A binder to the FKBP-type PPIase domain of the Drosophila melanogaster 39 kDa FK506-binding nuclear protein faced mixed chemistry: an aromatic pocket bordered by loops that present prolines, charged side chains and exposed backbone. The binder here was a 119-residue nanobody. All structures and outcomes were computed, and none was confirmed by experiment.

Target sequence: GKRVSVYYIGRLQSNNKTFDSLLKGKPFKFALGGGEVIKGWDVGVAGMKVGGKRVITCPPHMAYGARGAPPKIGPNSTLVFEVELKAVH

Starting nanobody: DVQLVESGGGLVQAGGSLRLSCAASGFSVSDYFMYWGRQAPGKGREWVSGIDPSDGETAYAKSVKGRFTISRDNAKNTLYLQMNNLKPEDTALYYCARYKLLRVGSEYWGQGTQVTVSS

The two are predicted to dock like this:
Amino acid sequence: GKRVSVYYIGRLQSNNKTFDSLLKGKPFKFALGGGEVIKGWDVGVAGMKVGGKRVITCPPHMAYGARGAPPKIGPNSTLVFEVELKAVH
Amino acid sequence: DVQLVESGGGLVQAGGSLRLSCAASGFSVSDYFMYWGRQAPGKGREWVSGIDPSDGETAYAKSVKGRFTISRDNAKNTLYLQMNNLKPEDTALYYCARYKLLRVGSEYWGQGTQVTVSS
């Protein structure tokens, strides 16, 4: 239920290519467990401490599935995120 | 309210060109991944071209690379698709769409504009 702010970098597991990152400026804010983000994040960020960093591996069913998210993420992609929890609100 | 309104479709001979426009309201095209998709008669939806809001990187389906160019005009809040050297297989309903990576339910798309390429 609480809102959290994170920095992150996301890579494709298959080739380690970065598809998205947010490492400075205004953090990414969302309601944890609220279904606002892909399932792998709601599960993977739970229990992090402020200032903590975590590697979260999201298989396709916890991310974008068979459809993907073109142009950056192809079908059936496993995603690897490095997530830093900056704040809980 | 979010709206995407496509225009510029029509009937064109093979080898010809068209420029599609997608007028956006309710959000800024510079804040979202923007893309064009198409659906040919009797076929599923096909992603055509997209533009990344963060660095402006463009990408194209193999079938259109070198012939189509996506662009945007932030002042007019409008996305464009310049289509050159059109082929009959490009015949489809073309729609524009937006989404924000990571956020569930962020995708919106328009009703589309028809492109018909005759031989």

Numbering is sequential along each chain and follows no antibody scheme. Mutations always refer to the binder. At the start, its CDR3 placed L102 in the pocket formed by target Y8, F28, I38, W41 and F81, while all three CDRs and the framework met the target loop running from R67 to I73.

## Design 1: E57Q+L101N+V104F

Binder E57 formed a salt bridge with target K72, L101 lay against target F19, D20, Y64 and I73, and V104 against target E36 and V37. The predicted verdict on replacing all three was weaker binding. No reliable pose emerged. Losing a charge pair or making a hydrophobic contact polar could have hurt, but the effects could not be separated.

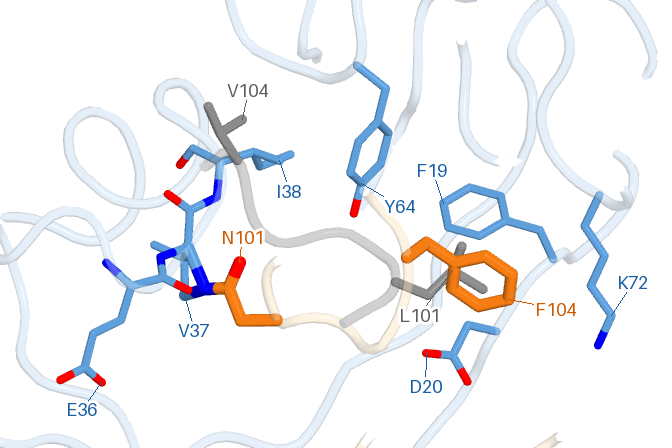
L101N and V104F near target F19, D20, E36 and Y64, with the old binder laid onto the new pose, old side chains gray, new ones orange and target residues blue. Dashes in these pictures mark polar contacts in a single prediction; some don't hold up in repeat predictions, and the text doesn't count them.

## Design 2: Y99L+L102V+V104T

Binder Y99 hydrogen-bonded to the backbone of target A69 and P70, L102 occupied the pocket, and V104 touched target E36 and V37. Here the mutations lowered predicted binding and left the pose uncertain. Leucine lacks tyrosine's hydroxyl, and valine reaches less far than leucine, so either change may have contributed.

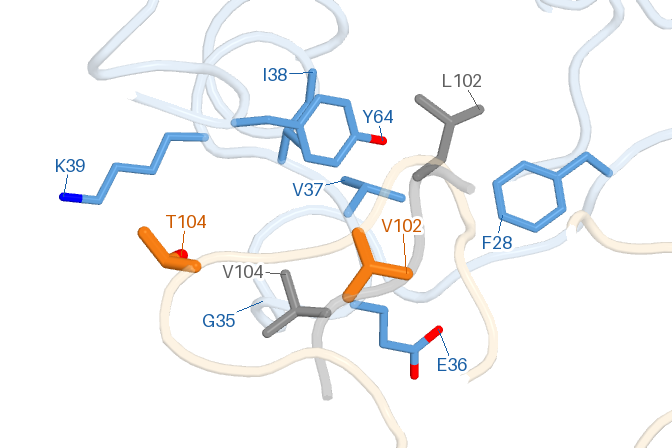
L102V and V104T with target F28, E36, V37, I38 and Y64.

## Design 3: T58K

Binder T58, in CDR2, had no lasting contact with the target. With T58K in place, the binder was predicted to match the running best. Lysine found no steady partner either, which probably explains the indifference, and it was not kept.

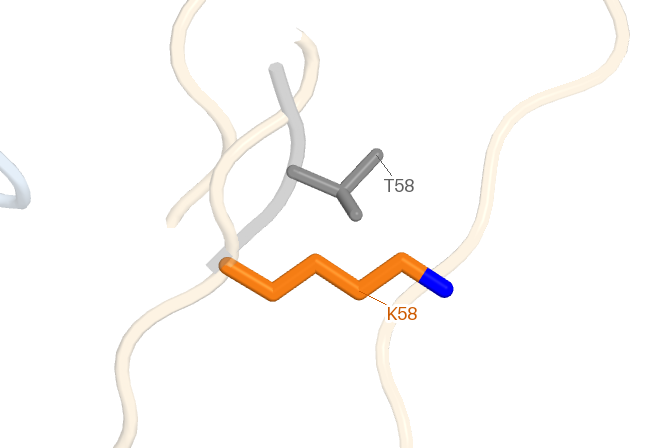
T58K, with no target residue near enough to draw.

## Design 4: F33D

Binder F33, in CDR1, rested on target P71. For the F33D variant, computed affinity declined. The complex could not be modelled with confidence, but a carboxylate beside a nonpolar proline ring would plausibly pay a price for shedding water.

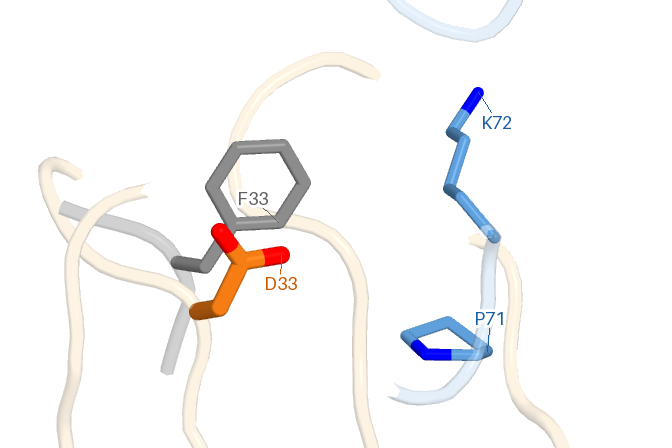
F33D beside target P71 and K72.

## Design 5: V104M

Binder V104 touched target E36 and V37 and shared a backbone hydrogen bond with E36. Calculations indicated that V104M was about neutral toward complex formation. Methionine kept those contacts and reached target I38, but binder L102 lost target F28, among other shifts. Gains and losses may have cancelled, and the starting design remained the running best.

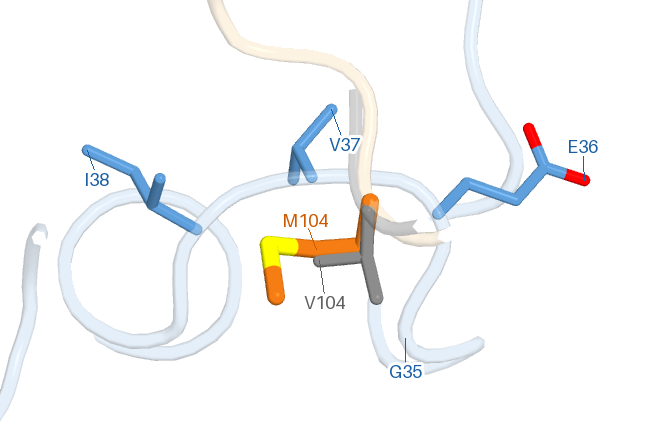
V104M alongside target G35, E36, V37 and I38.

## Design 6: L102I+V104M+E107W

Binder L102 sat in the pocket, V104 lay along target E36 and V37, and E107 formed a salt bridge with target R67. Predicted binding improved, and this design became the running best.

I102 kept its backbone hydrogen bonds to target I38 and Y64, while exchanging packing against Y8 and I38 for V37. M104 again reached target I38, and W107 lay against target R67. Binder Y35 also gained target R67 and P70, and binder W47 gained target P75. An indole can pair well with arginine's flat, charged group, which may have helped, although no mutation could be credited alone.

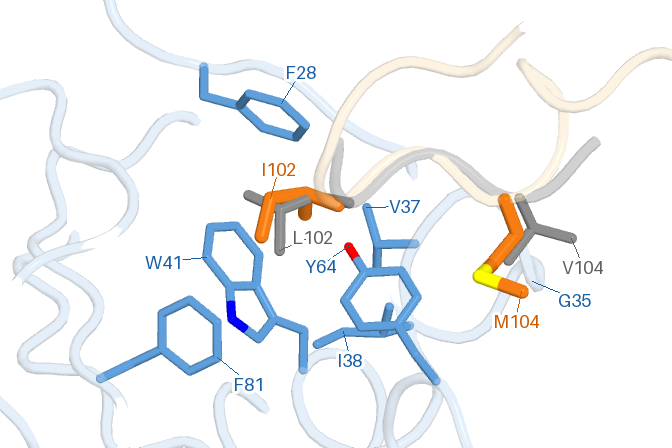
L102I and V104M among target F28, V37, I38, W41, Y64 and F81.

## Design 7: D55G+I102M

In the running best, binder D55 of CDR2 formed a salt bridge with target K72, and I102 touched target F28, V37, W41 and F81. Here the pair raised predicted binding, and both mutations were carried forward.

M102 contacted target Y8, F28, I38, W41 and F81, keeping the backbone hydrogen bond to Y64 but not that to I38. G55 made no steady contact, and binder D52 also lost its salt bridge to target K72. A better pocket fit by the flexible methionine may have outweighed these losses, though the glycine's share was unknown.

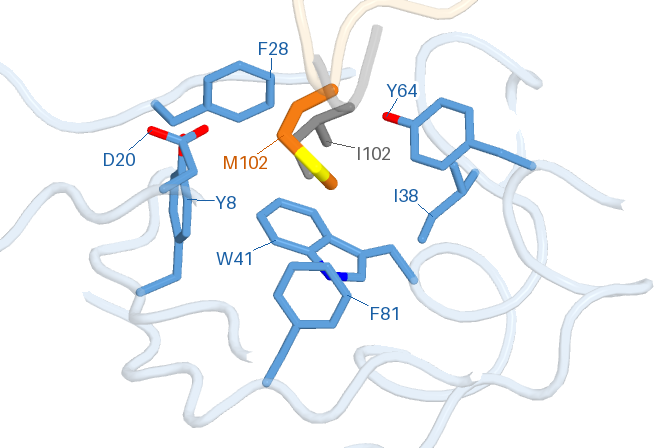
I102M among target Y8, F28, I38, W41, Y64 and F81.

## Design 8: D52W+M102W+W107I

Binder D52 touched target P71, M102 filled the pocket, and W107 lay on target R67. With these mutations in place, the binder was predicted to fall far short of the running best. No dependable pose resulted. Tryptophan may have been too bulky at either site, and the aromatic partner of target R67 was removed as well.

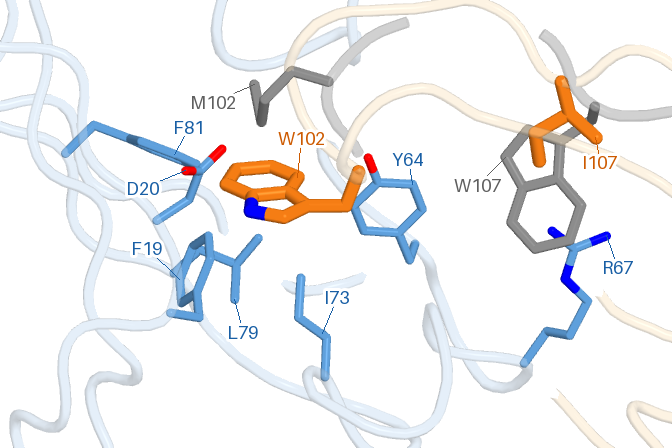
M102W and W107I with target F19, D20, Y64, R67 and F81.

## Design 9: F33N

Binder F33 now touched both P71 and K72 of the target. For the F33N variant, predicted affinity held about steady, and the mutation was not kept. Asparagine only grazed target P70 and P71. The ring therefore seemed dispensable, suggesting that charge had been the trouble with F33D, albeit in an earlier background.

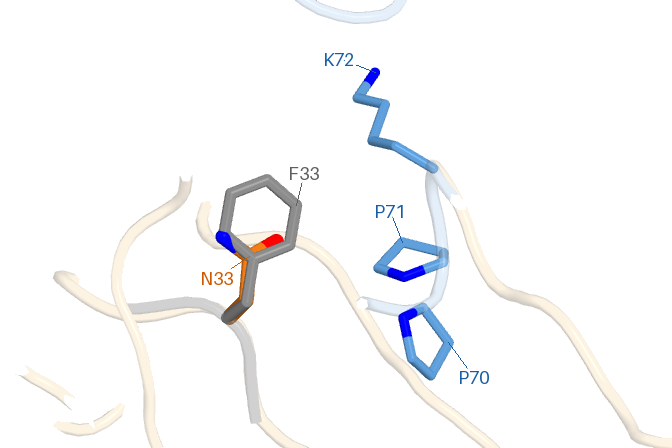
F33N beside target P70, P71 and K72.

## Design 10: M102L

Binder M102 contacted the pocket's aromatic rings and target I38. Calculations indicated that returning to leucine disfavored complex formation. L102 kept the aromatic contacts and regained the backbone hydrogen bond with target I38, yet no longer packed against that residue. This isolated a preference for methionine, perhaps because an unbranched chain follows the pocket's shape more easily.

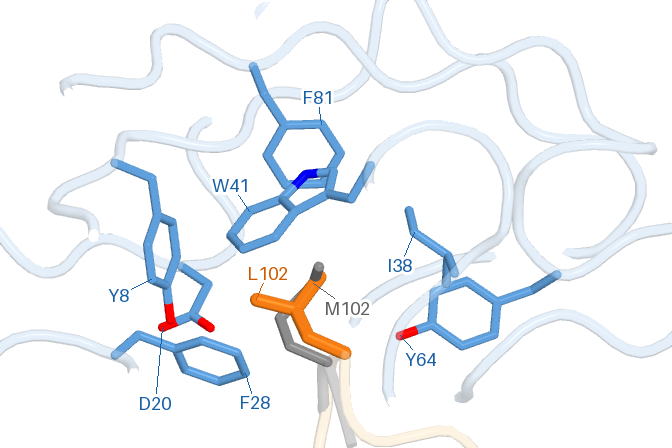
M102L among target Y8, F28, I38, W41 and F81.

## Design 11: V29F

Binder V29, in CDR1, made no steady contact with the target. The computed verdict on V29F was improved binding, making this the running best. Phenylalanine did not engage the target either, although binder L101 gained a contact with target K72. An indirect effect on loop position was possible, but the contacts did not clearly explain the gain.

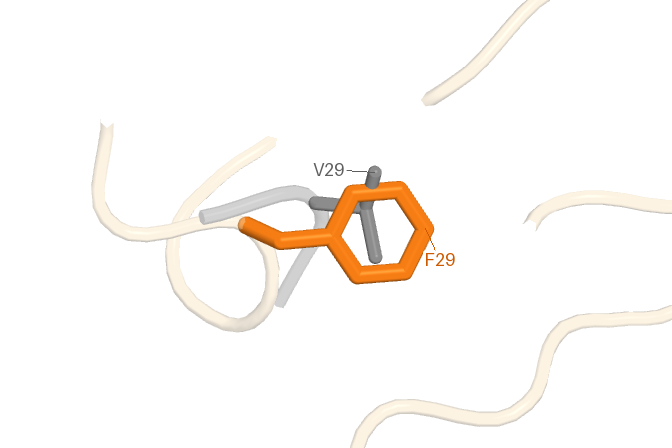
V29F, with no target residue within drawing distance.

## Design 12: F33S

Binder F33 still lay against target P71 and K72. With F33S in place, the binder roughly equalled the running best in predicted binding, and F33 was retained. Serine had no lasting contact, while binder W107 gained target A69. As with asparagine, a smaller neutral residue appeared sufficient.

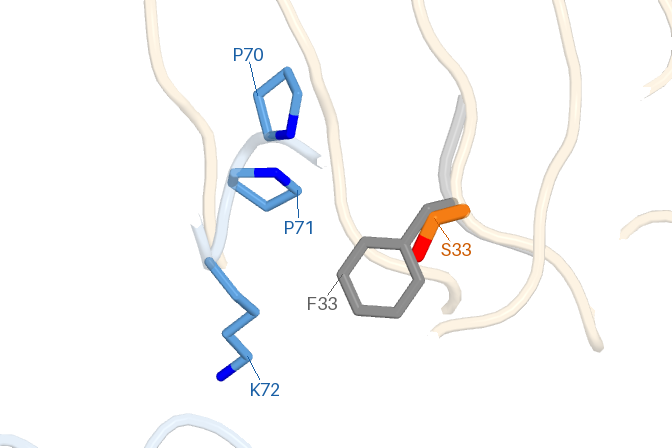
F33S near target P70, P71 and K72.

## Design 13: M102P

Binder M102 filled the pocket while its backbone hydrogen-bonded to target Y64. For the M102P variant, predicted affinity declined sharply, and the pose was unresolved. Proline is short, lacks a backbone NH and restricts loop geometry, any of which could have unseated CDR3.

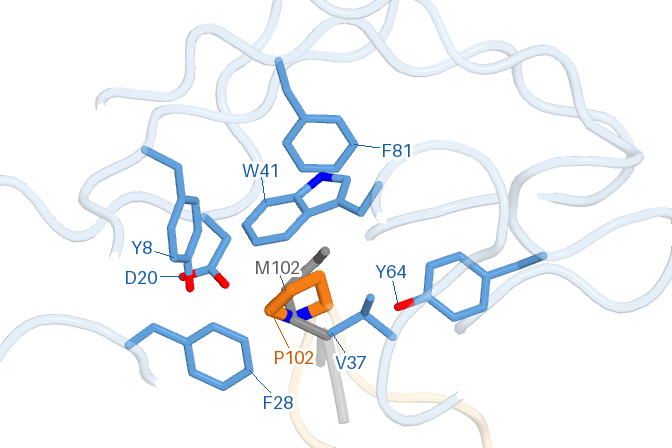
M102P with target Y8, F28, W41, Y64 and F81.

## Design 14: Y99E+R103V

Binder Y99 bonded to the backbone of target A69 and P70, while R103 lay on target F28 and bonded to the backbone of target K29. Calculations indicated that the pair strongly disfavored complex formation. No trustworthy pose was found. Both mutations removed side chains that held target backbone, a likely cost that could not be divided between them.

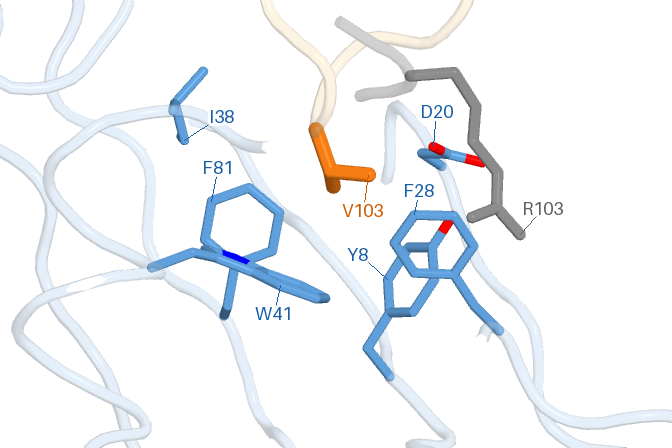
R103V with target Y8, D20, F28 and W41, the old binder laid onto the new pose.

## Design 15: E57D+Y99I

Binder E57 touched target P71 and formed a salt bridge with K72, and Y99 held the same target loop at A69 and P70. Predicted binding worsened greatly, leaving no reliable pose. Aspartate keeps the charge with less reach, and isoleucine's side chain cannot hydrogen-bond, so either could have loosened the grip on this loop.

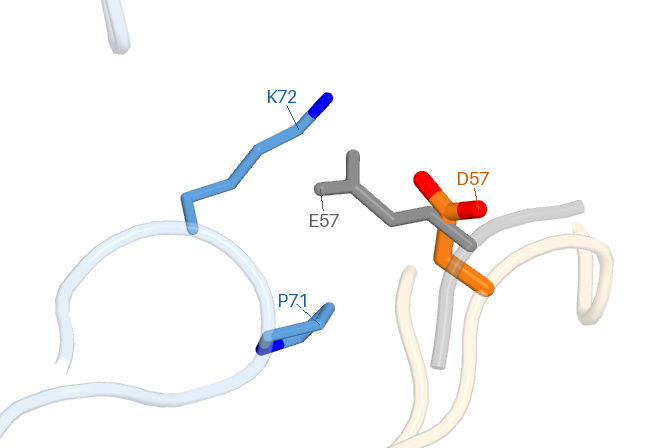
E57D near target P71 and K72.

## Design 16: M104F

Binder M104 lay against target E36, V37, I38 and Y64. Here M104F lowered predicted binding. Phenylalanine kept the backbone hydrogen bond to target E36 but lost the packing there, and binder M102 lost target I38. Since valine and methionine had performed alike, the rigid ring probably fitted this rim less well and disturbed the neighboring pocket residue.

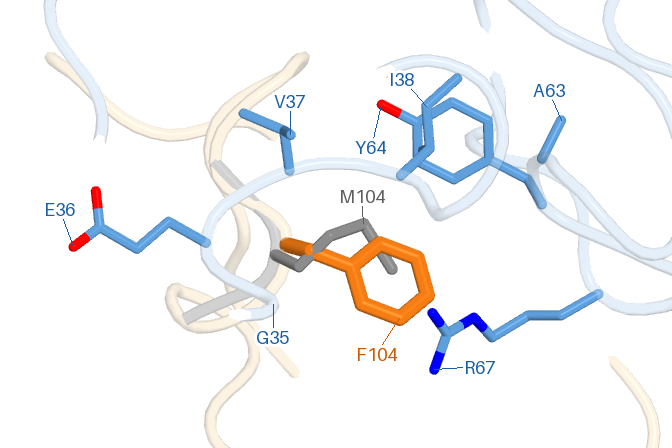
M104F alongside target E36, V37, I38 and Y64.

## Design 17: E57W

Binder E57 rested on target P71 and K72 and paired with the lysine's charge. With E57W in place, the binder was predicted to underperform the running best by a wide margin. Tryptophan touched both residues but could not form the salt bridge. Nearby contacts also shifted, with binder A59 losing target P71 and binder L101 losing target K72. The missing charge was a likely cause, though added bulk may have contributed.

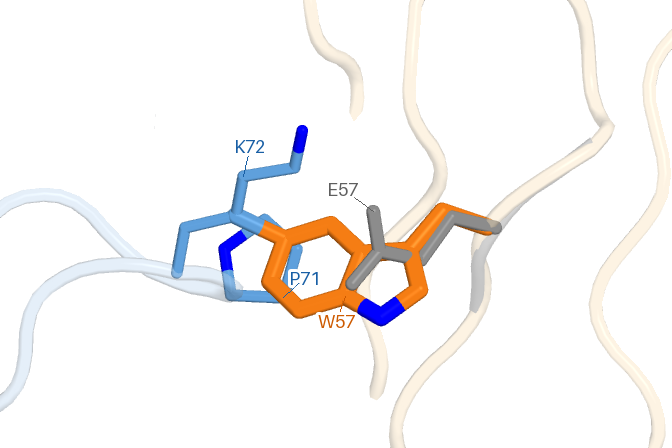
E57W beside target P71 and K72, the old binder laid onto the new pose.

## Design 18: G50M

Binder G50, in CDR2, only brushed target P70 and P71. For the G50M variant, computed affinity fell steeply, and the binder could not be placed reliably. Glycine probably left room for the two prolines that methionine took away.

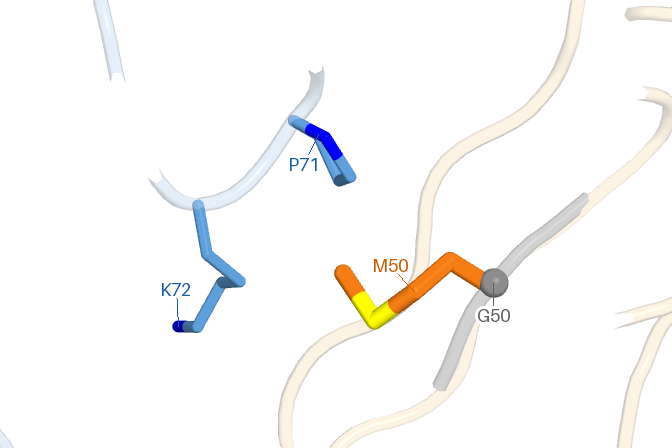
G50M near target P71 and K72, the old binder laid onto the new pose.

## Design 19: M102P+W107E

Binder M102 occupied the pocket and W107 lay against target R67. Calculations indicated that the pair strongly disfavored complex formation, with no clear pose. Proline alone had been similarly damaging, so the result showed only that restoring the original glutamate did not rescue it.

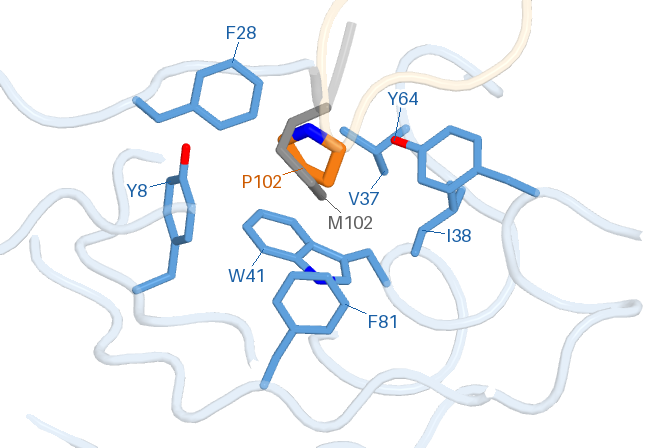
M102P among target Y8, F28, I38, W41, Y64 and F81.

## The overall best and the target's preferences

Design 11 was the overall best, carrying V29F+D55G+L102M+V104M+E107W relative to the start. Its predicted binding was far better than the starting nanobody's, and its interface was modelled with moderate confidence.

Final sequence: DVQLVESGGGLVQAGGSLRLSCAASGFSFSDYFMYWGRQAPGKGREWVSGIDPSGGETAYAKSVKGRFTISRDNAKNTLYLQMNNLKPEDTALYYCARYKLMRMGSWYWGQGTQVTVSS

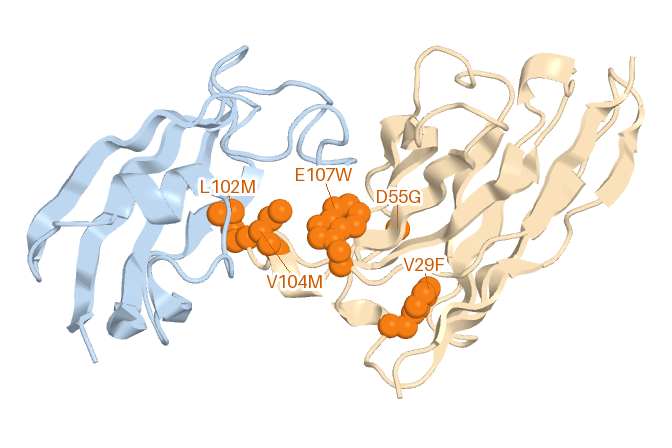
The whole final complex, with the target pale blue, the binder pale orange and side chains that differ from the start as orange spheres.

The predictions favored a flexible hydrophobic side chain in the aromatic pocket. At binder position 102, methionine beat leucine and proline was very costly, while valine and tryptophan appeared only in losing combinations. Position 104 held target E36 through its backbone and accepted valine or methionine, with phenylalanine doing worse. Binder W107 against target R67, and G55, arrived in winning combinations but were never isolated. F29 helped without directly engaging the target.

Around the pocket, the predictions favored keeping binder E57 opposite target K72 and glycine at 50 beside target P70 and P71, and avoiding bulk at both. Binder Y99 and R103, which hydrogen-bonded to target backbone, also looked worth preserving, though that evidence came from combined mutations. Binder position 33 tolerated phenylalanine, asparagine or serine, with aspartate the one to avoid.